Client: My target is the DNA repair and recombination protein RadB from Methanococcus maripaludis: MLEELLNGNIEKKTITQIYGPPGVGKTNICILSMLKAIENGKNVVYIDTEGSLSIERIKQLSEQDSDELLKSIIIYEPSSFEEQSEALEKIFFLENIGLIVIDGIVSLYRLELCDNINENTKLNRMLGKQISNLLKVARMKNSGILITNQVKDSINGIEPAGGRLLEYWSKSIIKLEKTESIRKLTLEKHRHAKEGENLRFRIVQNGLEIINKSYQ

My starting minibinder is: MKLEEWKLREDLGKLYALVRDDNGKPRFAKAKVKNIDDLKTDEEVQKFLEEKLKEDEIDIEPLRYR

Predicted starting complex, target first:
Amino acid sequence: MLEELLNGNIEKKTITQIYGPPGVGKTNICILSMLKAIENGKNVVYIDTEGSLSIERIKQLSEQDSDELLKSIIIYEPSSFEEQSEALEKIFFLENIGLIVIDGIVSLYRLELCDNINENTKLNRMLGKQISNLLKVARMKNSGILITNQVKDSINGIEPAGGRLLEYWSKSIIKLEKTESIRKLTLEKHRHAKEGENLRFRIVQNGLEIINKSYQ
Amino acid sequence: MKLEEWKLREDLGKLYALVRDDNGKPRFAKAKVKNIDDLKTDEEVQKFLEEKLKEDEIDIEPLRYR
């Protein structure tokens, strides 16, 4: 399960969620997943809410000409939660989509939360509608969905409503942690696989390097 | 403008459409809908979009930028 993820394989018609702190490797996994779908002859959609996508990193991870590769990557850069919703509506009309990536799925949602309970309830309903629309489009297009999210803050104890909603709708939830140069993937939720499995890796110039705990 | 495909989001009160401009380029169109029961066929949606265009009550933008 986790090795397939690090090779860029994303299950179709379902939501795969990766969450972890900044700099842990979420965008690297997004790029590897997009490259794999393009290798399989598909176009990909990348919704960049945090400005995380790097042409330089795509070049490092790819053996293809970056200019030709970028023709297969449809990038949306919404600046509001409403613009994110509209980017998702555009996907319905795109052709040959094999992967939909939303990097920072709740980032814009969280910026719009306020003290008004009625407005926050409306925003939460809109997030649910985005998720429902995502799943419908992915089923129609036989596409994977990869979303990234921030870590839980256990100090405050309160999570945005989007966290529980995303947890419910995600078939796979993978935690990403780091200690210095070493990253650890943990499979926290999966409908058909053994939960609690983990894998360690490093981020290297041309990809991700899996680490065995056995001394060699 | 030539309608190719459309999607009604009843839960949002909005119509989204793929249209071709006079040069044959694909465009993403969106408009608010007051009465969803009026929009059931391609012909009804085409007329609706043409009416909204005349009223300047339609947003049209590129479907993608590359």

Where do they meet?

Consultant: The binder's strands cover a mostly helical site, where RadB's hydrophobic F92, F93 and L94 lie among the charged E82, E86, E89, K90 and K129. All structures and outcomes here are computed predictions, untested by experiment.

Client: The first mutant has L15→I, Y16→Q and K54→R. Only Y16 has steady contacts, against target E89 and F93. What happens?

Consultant: It comes out far behind in the prediction. Q16 reaches both residues, but glutamine may be a poor substitute for an aromatic ring beside F93.

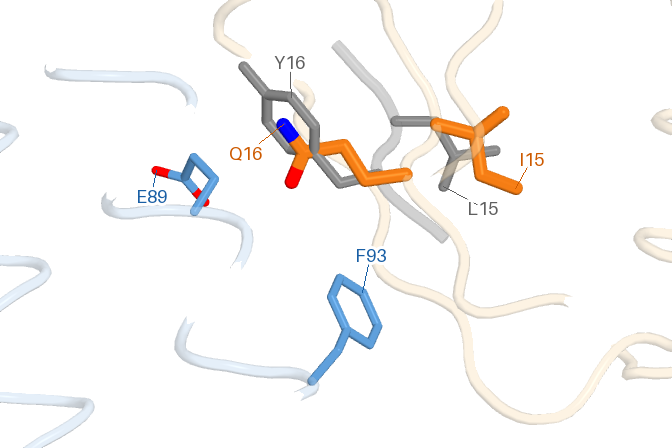
Y16→Q and L15→I near target E89 and F93, with old side chains gray, new ones orange and target residues blue. These views use one predicted model apiece and draw its polar contacts as dashes; the description keeps to bonds found in a majority of the models.

Client: What about W6→F, R9→D, D42→L and R64→I? W6 grazes target F92 and F93, R9 pairs with target E89, R64 rests on target I74, and D42 has no partner.

Consultant: Together they are predicted to be helpful, giving us the current lead. D9 forms a salt bridge with target K129, though it sits near the like-charged E89. I64 touches target L94 as well as I74, so a hydrophobic side chain probably suits that patch.

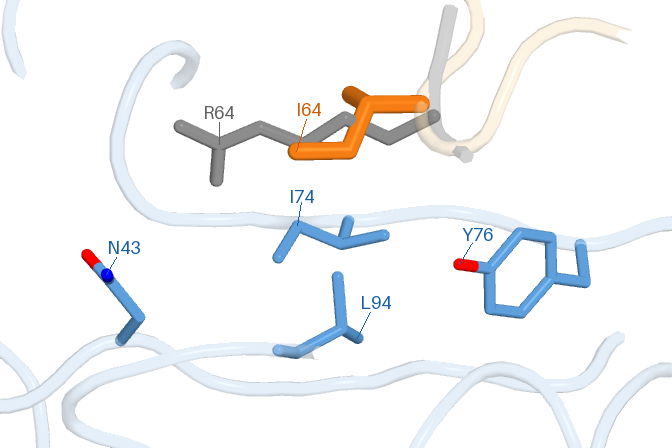
R64→I with target N43, I74, Y76 and L94.

Client: Suppose we add E5→Q, K7→R and, away from the interface, D37→E. E5 touches target F93, while K7 pairs with target E89 and leans on F92.

Consultant: The modelled interaction gets stronger, and all three carry forward. Q5 still touches F93. R7 keeps lysine's contacts and adds target F93 and a hydrogen bond to N133, despite approaching the positive K136. Its flat guanidinium group may combine charge pairing with aromatic packing.

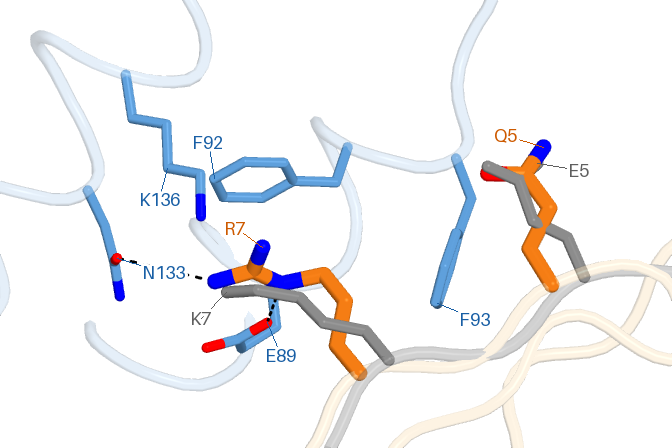
K7→R and E5→Q with target E89, F92, F93, N133 and K136.

Client: And R7→F, D11→E and R66→Y? R7 has those contacts, D11 pairs with target K129, and R66 lies against target K71, hydrogen bonding to its backbone.

Consultant: That mutant is far less likely to bind, by the model. F7 meets the aromatic patch but cannot form a salt bridge, and Y66 lets go of K71. These losses apparently outweigh E11's extra bridge to target R125.

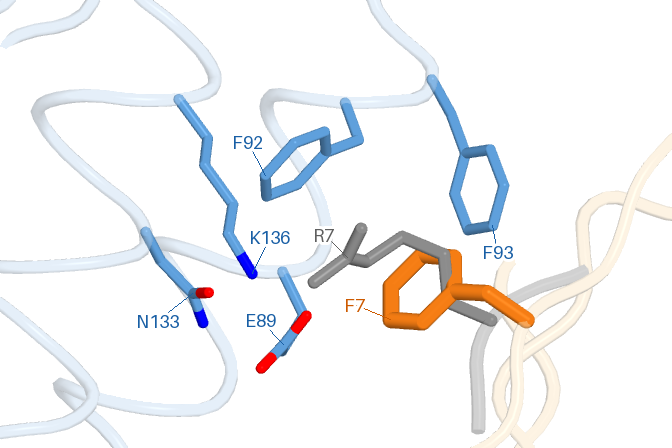
R7→F with target E89, F92, F93, N133 and K136.

Client: Take K2→E, Y16→L, E44→D and V45→A. Only Y16 contacts RadB, at E89 and F93.

Consultant: The set is predicted to be harmful. L16 keeps E89 but loses F93, and binder D11 loses its salt bridge. Leucine may fill tyrosine's space poorly.

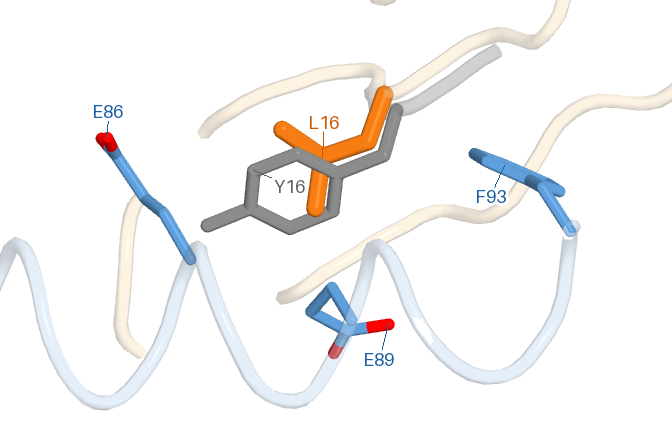
Y16→L with target E86, E89 and F93.

Client: How about L12→E, R27→L and D59→S? None of those residues steadily touches RadB.

Consultant: This comes out slightly ahead in the prediction and becomes the current lead. E12 just brushes target K129, and binder E61 no longer sits near target E86. Charges may be better matched, but the contacts explain little.

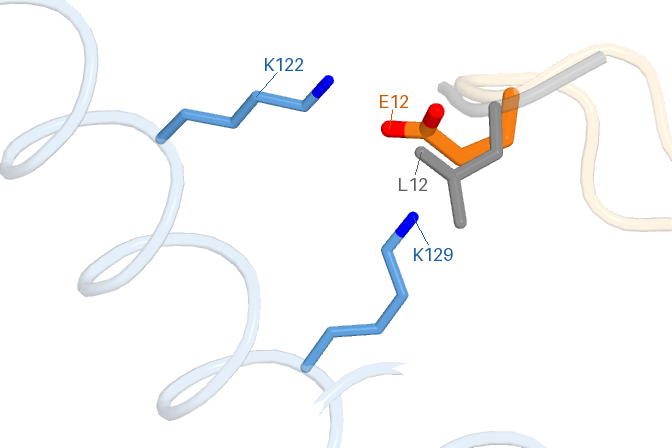
L12→E with target K122 and K129.

Client: Next are Q5→K, Y16→L and L18→K. All three residues touch target F93, and Y16 also meets E89.

Consultant: The modelled interaction gets weaker. All three still reach F93, and K18 pairs with target E95. However, binder R7 loses its bridge to E89, while binder K14 switches there from target E82. The added positive charges may disturb the existing pairings.

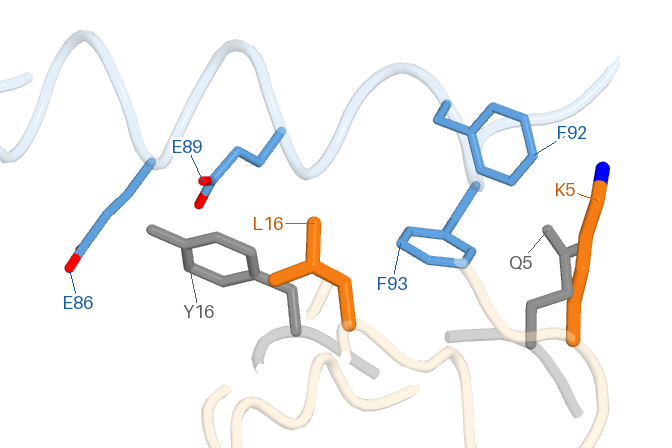
Y16→L and Q5→K with target E86, E89, F92 and F93.

Client: What of Q5→M, Y16→M and L63→M? Q5 and Y16 share target F93 with L63, which also contacts target K90 and L94 and makes a backbone hydrogen bond to Y76.

Consultant: They are predicted to be deleterious together. The methionines preserve the contacts, yet binder R7 and K14 lose their salt bridges. Perhaps flexible side chains seat the binder less precisely.

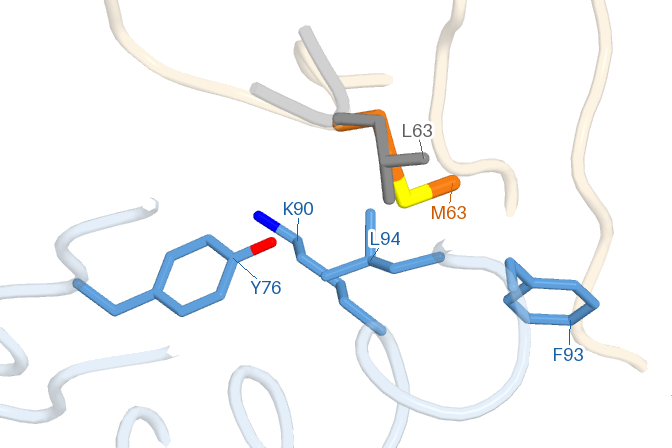
L63→M with target Y76, K90, F93 and L94.

Client: Consider Q5→K, R7→L, L63→I and R66→T. The first three residues surround target F93, with R7 bridging to E89, and R66 holds target K71.

Consultant: The prediction puts this far behind the current lead. K5 and I63 keep their positions' contacts, but L7 offers only packing and T66 loses K71. The missing polar contacts are a plausible cause.

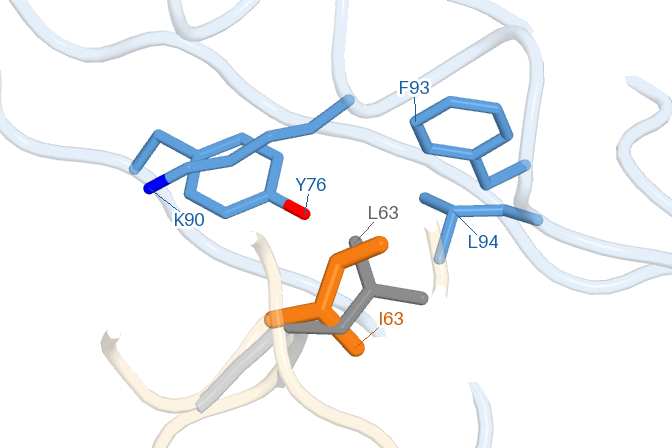
L63→I with target Y76, K90, F93 and L94.

Client: And L15→I, E61→T and I64→V? L15 has no partner, E61 pairs with target K90, and I64 covers target I74 and L94.

Consultant: They are predicted to be neutral, so the current lead stays. T61 hydrogen bonds to K90, the shorter V64 reaches only I74, and binder R66 loses K71. This edge seems tolerant, perhaps helped by a new backbone hydrogen bond from binder P62 to K90.

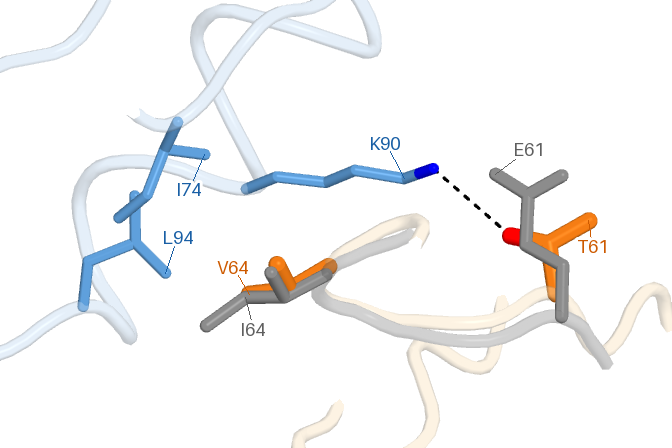
I64→V and E61→T with target I74, K90 and L94.

Client: What do Q5→M, R7→Y and E61→D do? Q5 touches target F93, while R7 and E61 pair with target E89 and K90 respectively.

Consultant: The modelled interaction gets much weaker. M5 keeps F93, but Y7 only skims the surface, and D61 loses K90 and sits near the negative target E86. Binder D11 and K14 also lose their bridges, suggesting a broad loss of charge pairing.

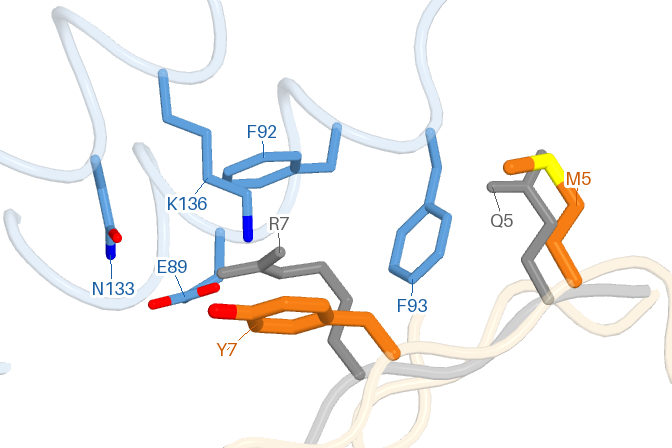
R7→Y and Q5→M with target E89, F92, F93, N133 and K136.

Client: Then R7→L, K14→H and L63→M? R7 and K14 pair with target E89 and E82, and L63 nestles against target K90, F93 and L94.

Consultant: That combination is predicted to be very harmful. M63 retains leucine's contacts, but L7 loses E89 and H14 has no steady partner. Removing two positive charges facing an acidic stretch is the likely cost.

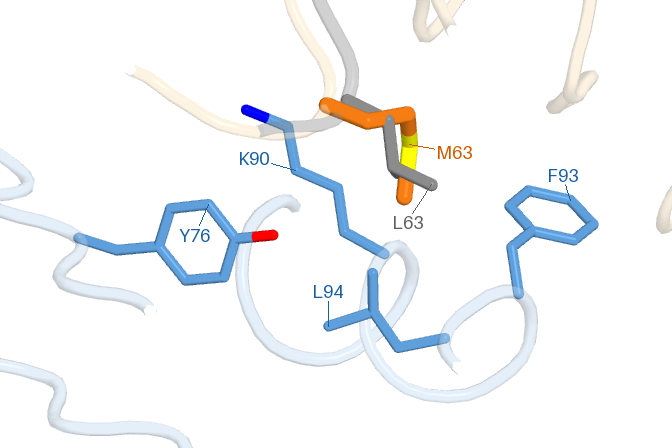
L63→M with target Y76, K90, F93 and L94.

Client: Another mutant has R7→V, D9→Y, L18→E and R66→E. The old residues' target partners include E89, K129, F93 and K71, in that order.

Consultant: By the model, it is much less likely to bind. Its placement is too uncertain to read contacts from. Removing two salt bridges and putting an acid beside F93 could both contribute.

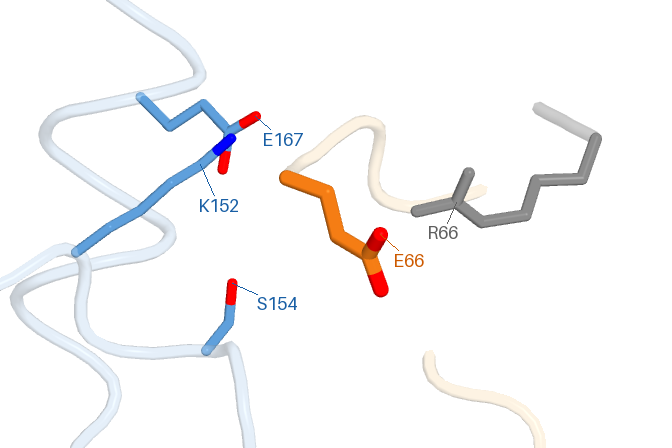
R66→E, with the old binder overlaid on the new pose, near target K152, S154 and E167.

Client: How about R7→Y, K14→E, F28→K and L63→W? R7 and K14 pair with target glutamates, F28 lies across target E89, K90 and F93, and L63 shares the latter two.

Consultant: It falls far behind in the prediction, with no dependable binding position. Possibly the reversed charge, lost F28 ring and bulky tryptophan spoil the fit, but their effects cannot be separated.

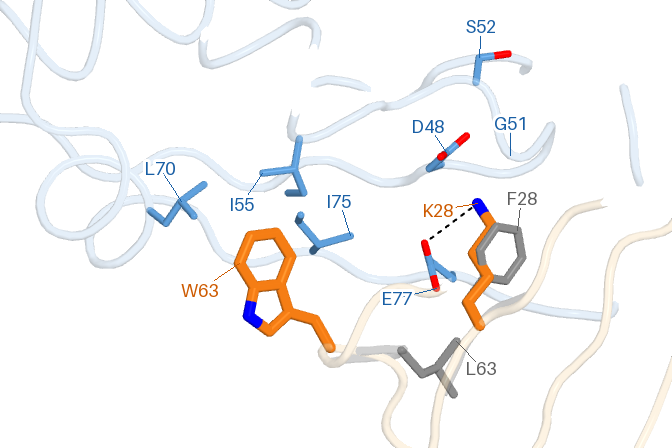
F28→K and L63→W, with the old binder overlaid on the new pose, near target residues including L70, I75 and E77.

Client: And F6→L, E61→N and Y65→Q? F6 grazes target F93, and E61 pairs with target K90, which Y65 lightly touches.

Consultant: The modelled interaction weakens. L6 and Q65 make only faint contact, and N61 trades the salt bridge for hydrogen bonds to target E86 and K90. The T61 mutant loses that bridge without penalty, so the contacts leave this unexplained.

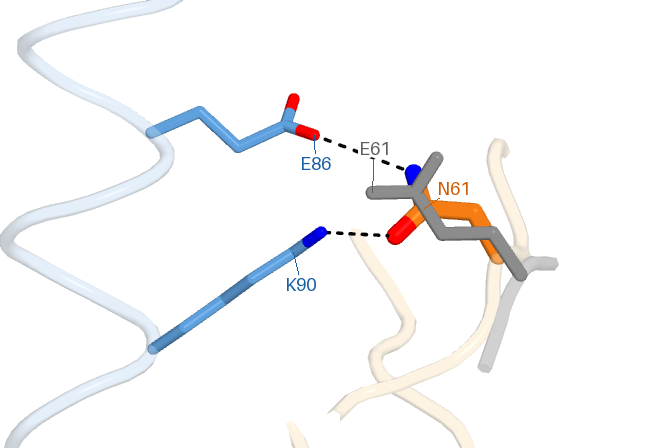
E61→N with target E86 and K90.

Client: Which design is best overall?

Consultant: The current lead, carrying E5→Q, W6→F, K7→R, R9→D, L12→E, R27→L, D37→E, D42→L, D59→S and R64→I. It comes out far ahead of the start, with a confidently predicted interface: MKLEQFRLDEDEGKLYALVRDDNGKPLFAKAKVKNIEDLKTLEEVQKFLEEKLKEDEISIEPLIYR

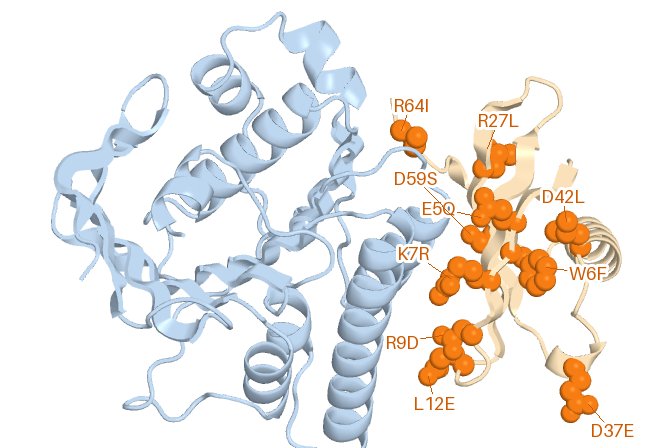
The final complex, with the target pale blue, the binder pale orange and side chains that differ from the start as orange spheres.

Client: So what does RadB want from a binder?

Consultant: The predictions favor hydrophobic cover for target F93 from binder Y16, L18, F28 and L63, extended by I64 onto target I74 and L94. Around it they favor complementary charges: binder R7, K14 and K30 facing target E89, E82 and E86, and binder D9 and D11 facing target K129. Binder E61 pairs with target K90, though threonine appears tolerable there.

They argue against swapping R7 for an uncharged residue or removing Y16's ring. Every such mutant falls behind, although each carries other changes too.